# Side-chain edits in a minibinder against Vibrio CO weal-nitrogenase

The target was CO weal-nitrogenase from Vibrio.

Target sequence: MGSVDYRTSSLFEKNEYQDRDKEQNEEMLDRIISHIDKGGANAFWEQFKQKAEQMRANQGHIPDAQYLLHSNVYYIRDFLEAHNDQQGLDLLDKLESDCF

Starting binder sequence: SLLKKIFYKYQKQAGEVSTLEQMLKLLLEFVEELIEELSPKVAEIVKELFTEKNLQKAIDEESEGASPSDYQDIAGPLIFLIHSKVMRIKAAN

All structures and effects on binding described here were computed rather than measured.

## The helix 4 and helix 5 surface

Step 1 changed binder Glu62 to Met and Leu81 to Lys. Glu62, in helix 4, had only grazed target Ser3 and His61, while Leu81, in helix 5, had rested against target Phe12 and Tyr67. The predicted effect on affinity was strongly beneficial, and the variant became the current lead. Met62 lay against target Tyr6 and Ser9. Lys81 kept the Phe12 contact and reached target Glu16, hydrogen bonding to its backbone. Lysine may suit this site by combining a nonpolar stem with a polar tip, although this step did not separate the edits.

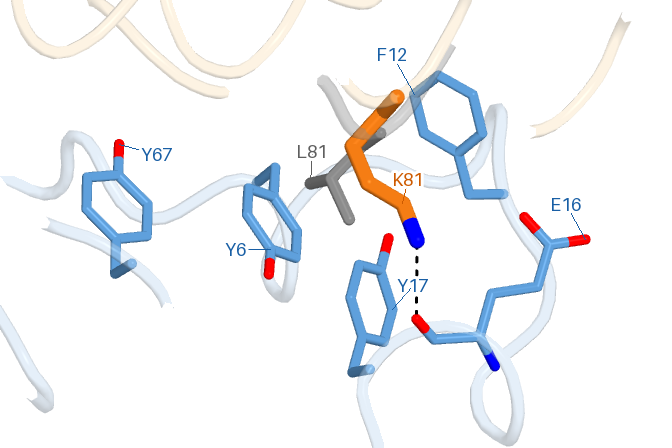
Binder Leu81 to Lys near target Phe12, Glu16 and Tyr67, with the old side chain in gray, the new one in orange and target residues in blue. Only one of the repeated predictions is pictured each time, with dashes for its possible hydrogen bonds; the description keeps to bonds found in a majority of the models.

Step 2 changed binder Lys12 to Leu and Ser84 to Thr. Lys12 had contacted target Tyr74 and made a backbone hydrogen bond to Tyr75; Ser84 had bonded to the backbone of target Cys99 and touched Phe100. The modelled interaction suffered greatly, and the edits were dropped. The variant could not be placed reliably, leaving no contacts to explain the loss.

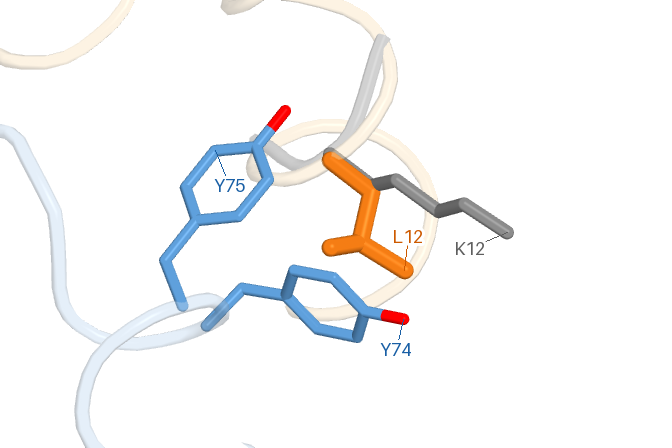
Binder Lys12 to Leu, overlaid on the earlier pose beside target Tyr74 and Tyr75.

Step 3 changed binder Met62 to Phe and Asp70 to Glu. The methionine had touched target Tyr6 and Ser9, and the aspartate target His61. With these edits applied, binding was expected to weaken sharply, so neither was kept. No trustworthy arrangement emerged. A rigid ring might fit less readily than flexible methionine, but the longer acid could equally have been responsible.

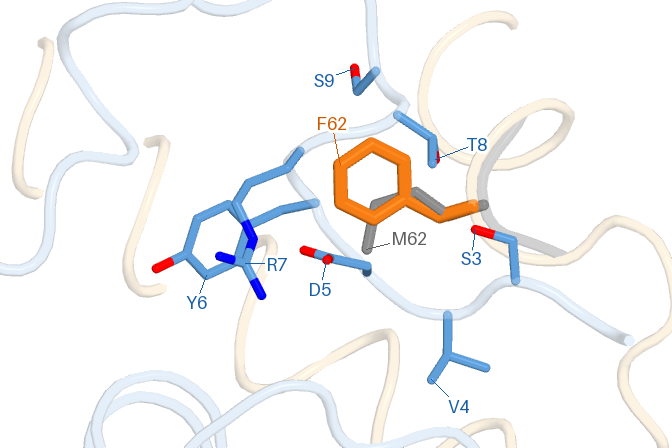
Binder Met62 to Phe, superposed on the earlier pose alongside target Ser3 through Ser9.

## Helix 1 near target residues 70 to 75

Step 4 changed binder Gln11 to Arg and Lys12 to Glu. Gln11 had hydrogen bonded to the target backbone at His70, Ser71, Val73 and Tyr74, with Lys12 engaging target Tyr74 and Tyr75. The computed effect on affinity was strongly detrimental, and the current lead stood. The binder shifted: Arg11 bonded to target Asn72 and the Ser71 backbone, Glu12 scarcely reached Tyr75, and binder Lys4 lost its salt bridge to target Glu96. Glutamine both donates and accepts hydrogen bonds, a pattern arginine probably could not reproduce.

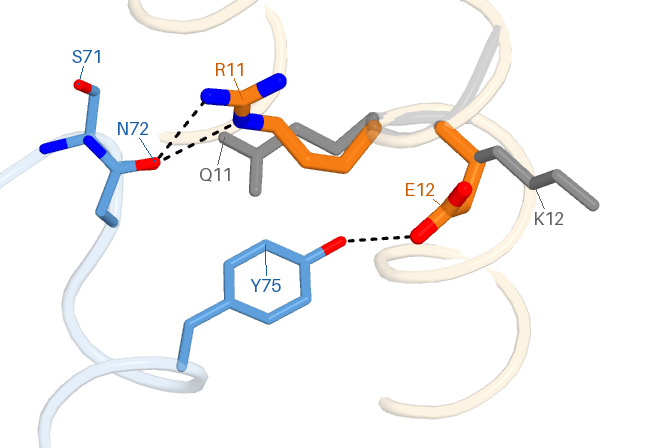
Binder Gln11 to Arg and Lys12 to Glu near target Ser71, Asn72 and Tyr75, with the old binder overlaid on the new pose.

Step 5 changed binder Phe7 to Trp and Met62 to Ile. Phe7 had leaned on target Val73, and Met62 on target Tyr6 and Ser9. The predicted interaction suffered severely, and the variant was discarded. Both replacements preserved those contacts, and Ile62 added target Val4, but binder Gln11 lost its bonds to the target backbone at Val73 and Tyr74. The larger indole may have disturbed that nearby network, though its contribution was not isolated.

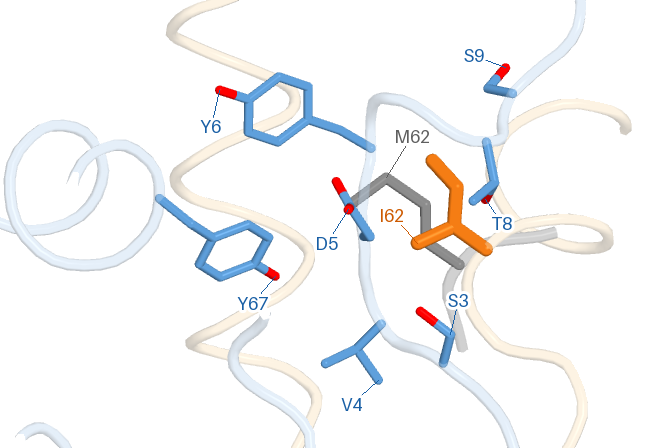
Binder Met62 to Ile beside target Val4, Tyr6 and Ser9.

## The charged positions of helix 5

Step 6 returned binder Lys81 to Leu, removing the side chain that spanned target Phe12 and Glu16. With this edit alone, binding was expected to weaken greatly, so lysine stayed. Leu81 touched target Phe12 and Tyr17 but not Glu16, and some helix 1 contacts rearranged. This isolated a preference for lysine, plausibly because a positive side chain suits the neighborhood of an acidic residue better than a purely nonpolar one.

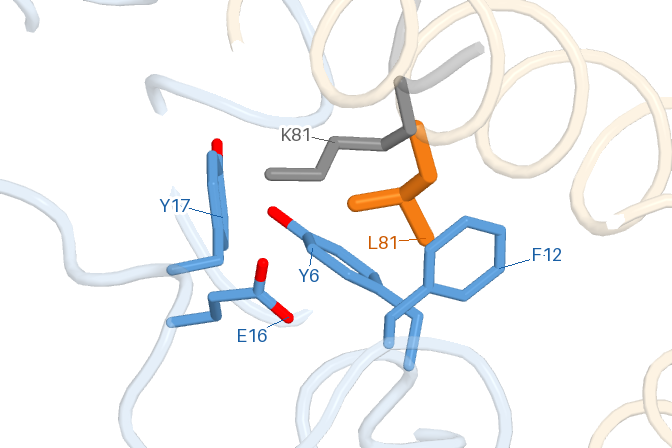
Binder Lys81 to Leu among target Phe12, Glu16 and Tyr17.

Step 7 combined binder Asp73 to Thr with Lys81 to Leu. Asp73 had formed a salt bridge with target Lys51 and contacted His61, Ile62 and Tyr67; Lys81 had met target Phe12 and Glu16. The predicted effect on affinity was highly unfavorable, and neither edit was retained. Thr73 merely lay against Lys51, while Leu81 touched Phe12 and Tyr67. Losing the charge pair may have hurt, but the leucine alone could account for a large decline.

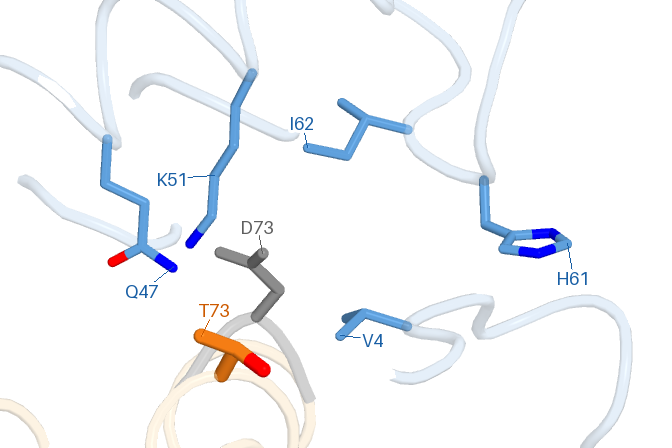
Binder Asp73 to Thr near target Lys51, His61 and Ile62.

Step 8 changed binder Glu61 to Met and Lys85 to Glu. Glu61 had hydrogen bonded to target Ser9 and Ser10, and Lys85 had formed a salt bridge with target Glu16. The modelled interaction suffered heavily, leaving the current lead in place. The binding geometry was too uncertain to interpret. On chemical grounds, methionine would forfeit the serine bonds and Glu85 might repel Glu16.

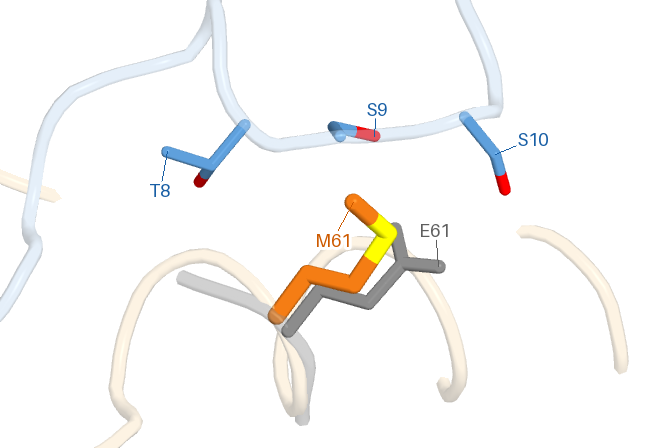
Binder Glu61 to Met, placed on the earlier pose next to target Thr8, Ser9 and Ser10.

## The target's N-terminal segment and His61 loop

Step 9 changed binder Glu64 to Phe, at a loop position that had only brushed target Ser3. With the edit applied, binding was predicted to weaken sharply, and glutamate was kept. Phe64 made only marginal contact with target Gly2 and Ser3. The contacts did not explain the size of the loss, although an exposed ring is probably a poor exchange for a well-solvated acid.

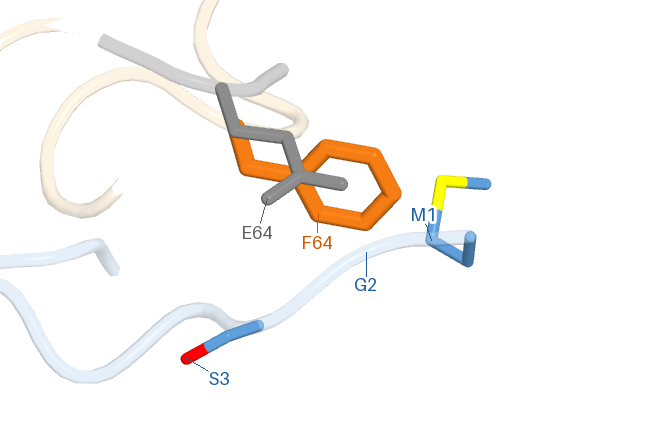
Binder Glu64 to Phe near target Met1, Gly2 and Ser3.

Step 10 changed binder Asp70 to Ser and Ile74 to Tyr. Asp70 had rested on target His61, while Ile74 had hardly reached target Tyr67. The computed effect on affinity was strongly detrimental, and the pair was dropped. Tyr74 took over the His61 contact that Ser70 largely surrendered. Binder Asp73 lost target Ile62, and binder Lys81 exchanged its bond to the target Glu16 backbone for a salt bridge. The added bulk may have altered how helix 5 was seated.

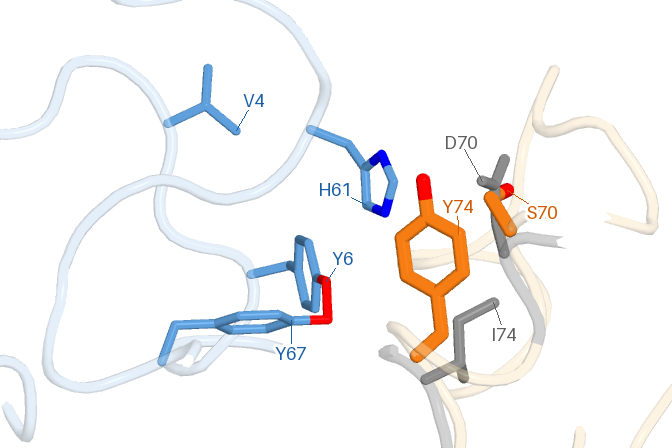
Binder Ile74 to Tyr and Asp70 to Ser around target His61 and Tyr67.

Step 11 changed binder Leu55 to Tyr and Ala58 to Glu in helix 4. Ala58 had sat against target Leu11, which Leu55 only skimmed. The predicted interaction suffered, and the current lead remained. Tyr55 found no stable partner, while Glu58 touched target Leu11 and Phe12 and bonded to the Leu11 backbone. The binder moved, separating its Tyr8 from target Arg77, so local gains perhaps came at the expense of helix 1.

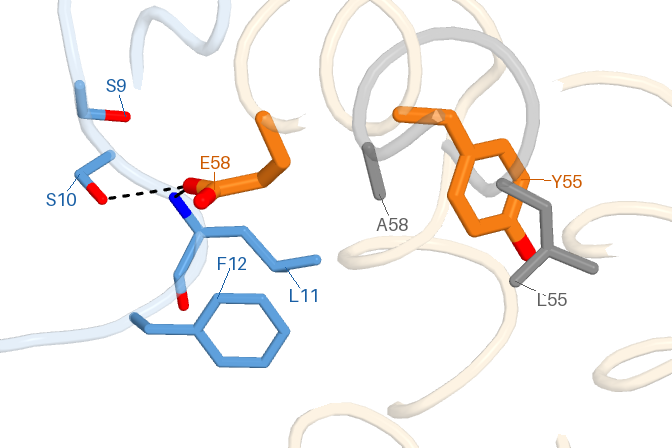
Binder Ala58 to Glu and Leu55 to Tyr beside target Ser9 through Phe12.

## The surfaces around target His70 and Leu11

Step 12 changed binder Pro77 to Phe, at a helix 5 position adjoining target Tyr67 and Ser71. With this edit, binding was expected to strengthen, and the variant became the current lead. Phe77 kept both partners and added target Tyr6 and His70, although binder Lys85 lost its salt bridge to target Glu16. The gain could reflect fuller contact, the removal of a proline from a helix, or both.

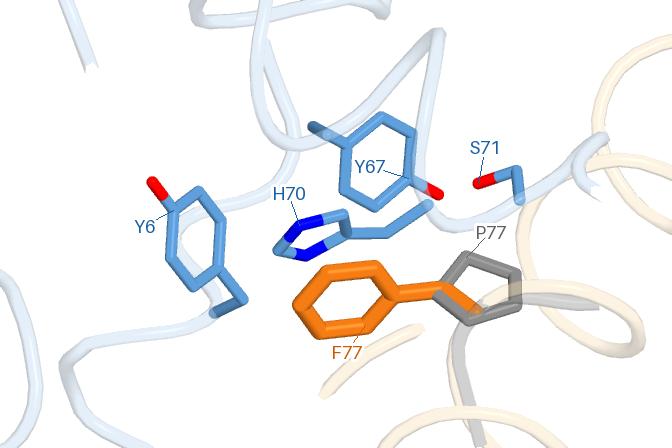
Binder Pro77 to Phe among target Tyr6, Tyr67, His70 and Ser71.

Step 13 changed binder Leu49 to Arg and Lys57 to Gln. Leu49 had contacted target Leu11, and Lys57 had lain just within reach of target Ser10. Essentially no effect on affinity was expected, and the edits were not adopted. Arg49 hydrogen bonded to the Leu11 backbone and Gln57 to Ser10. Such bonds may have done little more than replace bonds to water.

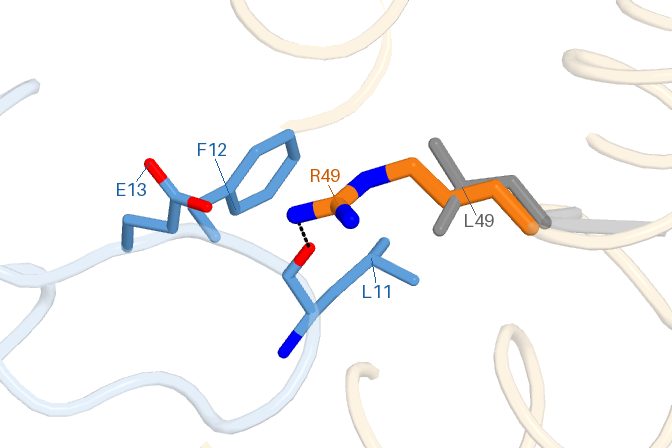
Binder Leu49 to Arg near target Leu11, Phe12 and Glu13.

Step 14 changed binder Tyr8 to Arg and Phe80 to Asn. Tyr8 had lain against target Tyr74 and hydrogen bonded to Arg77 and Glu96; Phe80 had nestled among target His70, Val73, Cys99 and Phe100. The modelled interaction suffered, so both rings stayed. Arg8 still touched Tyr74 but brought positive charge close to Arg77, while Asn80 engaged only His70. Repulsion and lost nonpolar contact were both plausible causes.

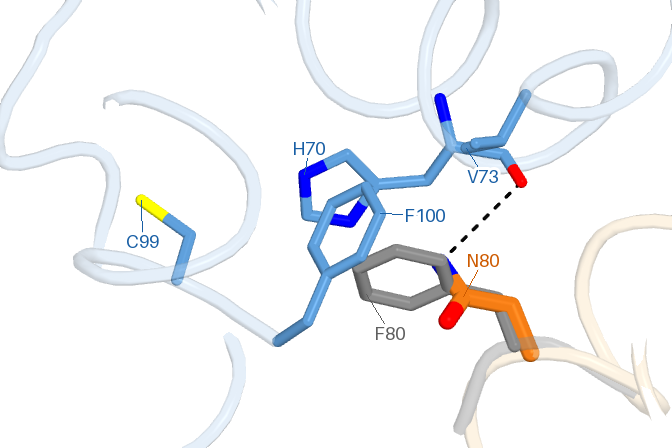
Binder Phe80 to Asn with target His70, Val73, Cys99 and Phe100.

Step 15 changed binder Leu49 to Ile and Ile82 to Lys, residues that had touched target Leu11 and Phe12, respectively. With both applied, binding was predicted to persist about unchanged, and the current lead was kept. Neither new side chain held a steady contact, while binder Glu61 reached Leu11 and binder Met62 reached Phe12. The original contacts therefore seemed peripheral or easily replaced.

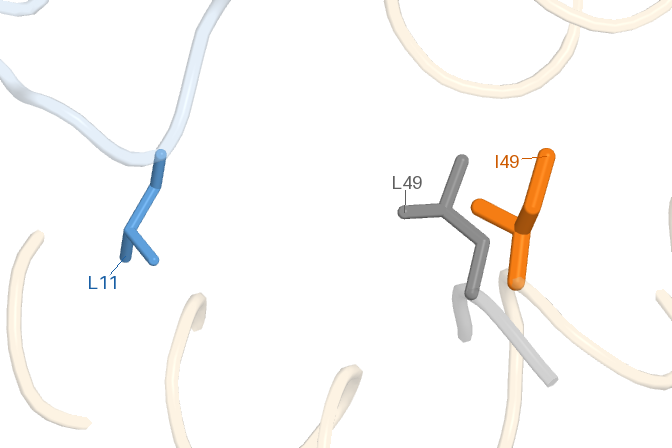
Binder Leu49 to Ile beside target Leu11.

## The face around target Tyr67, Ser71 and Tyr75

Step 16 changed binder Phe77 to Tyr and Ser84 to Ala. Phe77 had contacted target Tyr6, Tyr67, His70 and Ser71; Ser84 had touched target Phe100 and bonded to the Cys99 backbone. The predicted effect on affinity was beneficial, and both edits entered the current lead. Tyr77 exchanged Tyr6 for target Tyr17, and Ala84 kept Phe100 without the hydrogen bond. The altered ring contacts or alanine's preference for helices may have helped, but neither edit was tested alone.

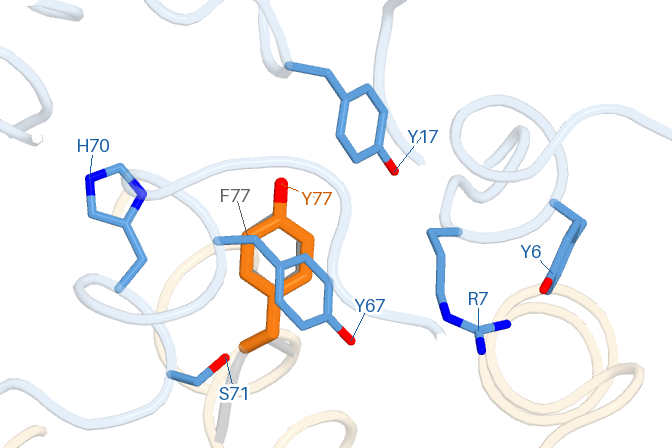
Binder Phe77 to Tyr among target Tyr6, Tyr17, Tyr67, His70 and Ser71.

Step 17 changed binder Gly76 to Arg and Leu78 to Ile. Both had made only glancing contacts, Gly76 with target His70 and Ser71, and Leu78 with target Phe12. The computed interaction suffered greatly, and the variant was set aside. Ile78 settled against Phe12, while Arg76 reached target Ser71 and Tyr75 but approached the positive Lys51. Binder Gln11 also lost part of its network, suggesting crowding as well as repulsion.

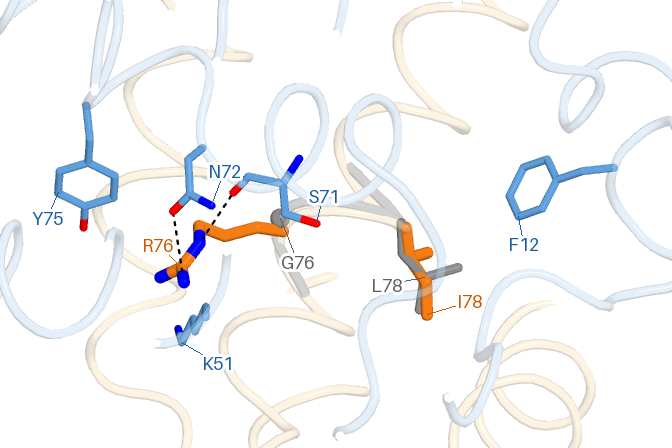
Binder Gly76 to Arg and Leu78 to Ile with target Phe12, Lys51, Ser71 and Tyr75.

Step 18 changed binder Gly15 to Glu and Ile74 to Phe. The old residues had only grazed target Tyr75 and Tyr67, respectively. With these edits, binding was expected to weaken, and neither was carried forward. Glu15 hydrogen bonded to Tyr75 and Phe74 met target Arg7 and His61, but binder Glu61 lost its bond to target Ser9 and binder Tyr77 left target Ser71. As in step 10, a ring at position 74 may have displaced existing contacts.

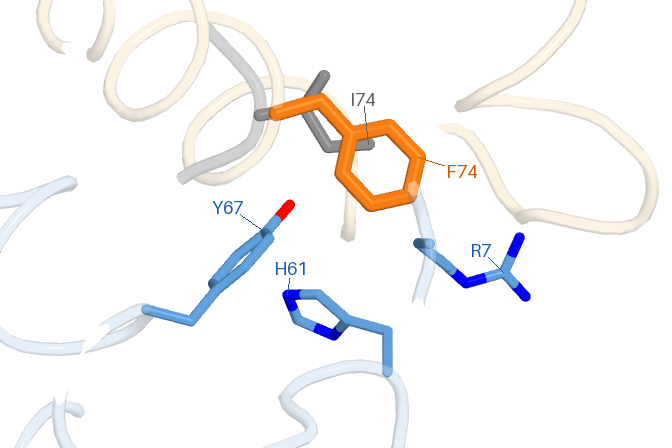
Binder Ile74 to Phe near target Arg7, His61 and Tyr67.

Step 19 changed binder Tyr77 to Asn, replacing the ring that touched target Tyr17, Tyr67, His70 and Ser71. No appreciable effect on affinity was predicted, and tyrosine was retained. Asn77 stayed against Tyr67 and hydrogen bonded to Ser71, perhaps compensating for its smaller surface. Binder Lys81 also lost its contacts with target Glu16, so those contacts alone probably did not explain the value of lysine.

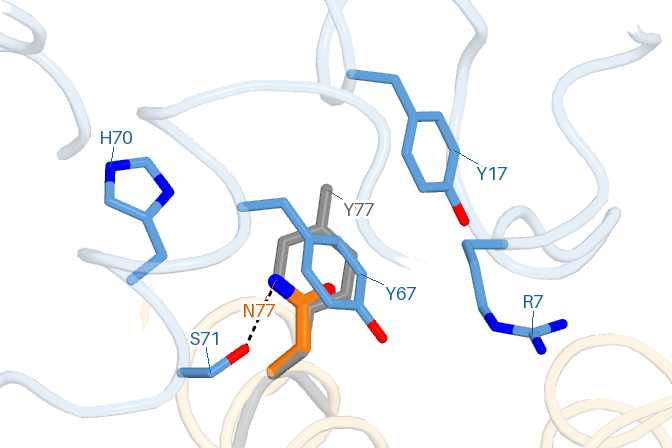
Binder Tyr77 to Asn beside target Tyr17, Tyr67, His70 and Ser71.

## The interface as a whole

The best design came from step 16 and was predicted to bind far better than the start. Its net edits were Glu62 to Met, Pro77 to Tyr, Leu81 to Lys and Ser84 to Ala.

Final binder sequence: SLLKKIFYKYQKQAGEVSTLEQMLKLLLEFVEELIEELSPKVAEIVKELFTEKNLQKAIDEMSEGASPSDYQDIAGYLIFKIHAKVMRIKAAN

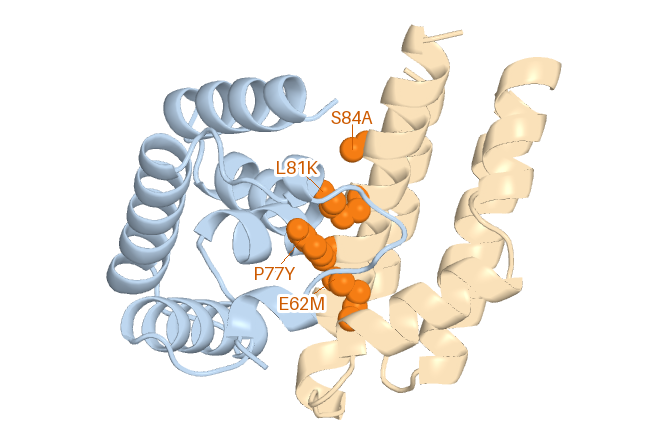
The final complex, with the target in pale blue, the binder in pale orange and side chains that differ from the start as orange spheres.

On binder helix 5, the predictions most directly favored lysine over leucine at position 81, beside target Phe12 and Glu16, and replacement of proline at position 77, facing target Tyr67 and Ser71. Phenylalanine and tyrosine both served at 77, but asparagine matched tyrosine, so a ring appeared unnecessary.

Evidence elsewhere came mostly from paired edits and was less certain. In binder helix 1, the favored designs kept Tyr8 against target Tyr74 and Arg77, and the Gln11 amide along the target backbone from His70 to Tyr74. In helix 4, they placed hydrogen-bonding Glu61 and flexible Met62 near target Ser9. In helix 5, they set acidic Asp73 against target Lys51, aromatic Phe80 and small Ala84 against target Phe100, and basic Lys85 and Arg88 near target Glu16. Binder positions 49, 57 and 82 tolerated the changes tried.

The predictions disfavored variants with positive charge near target Lys51 or Arg77, negative charge near target Glu16, or aromatic rings at binder positions 64 and 74. They generally favored preserving the helix 1 hydrogen bond network over adding contacts at its expense.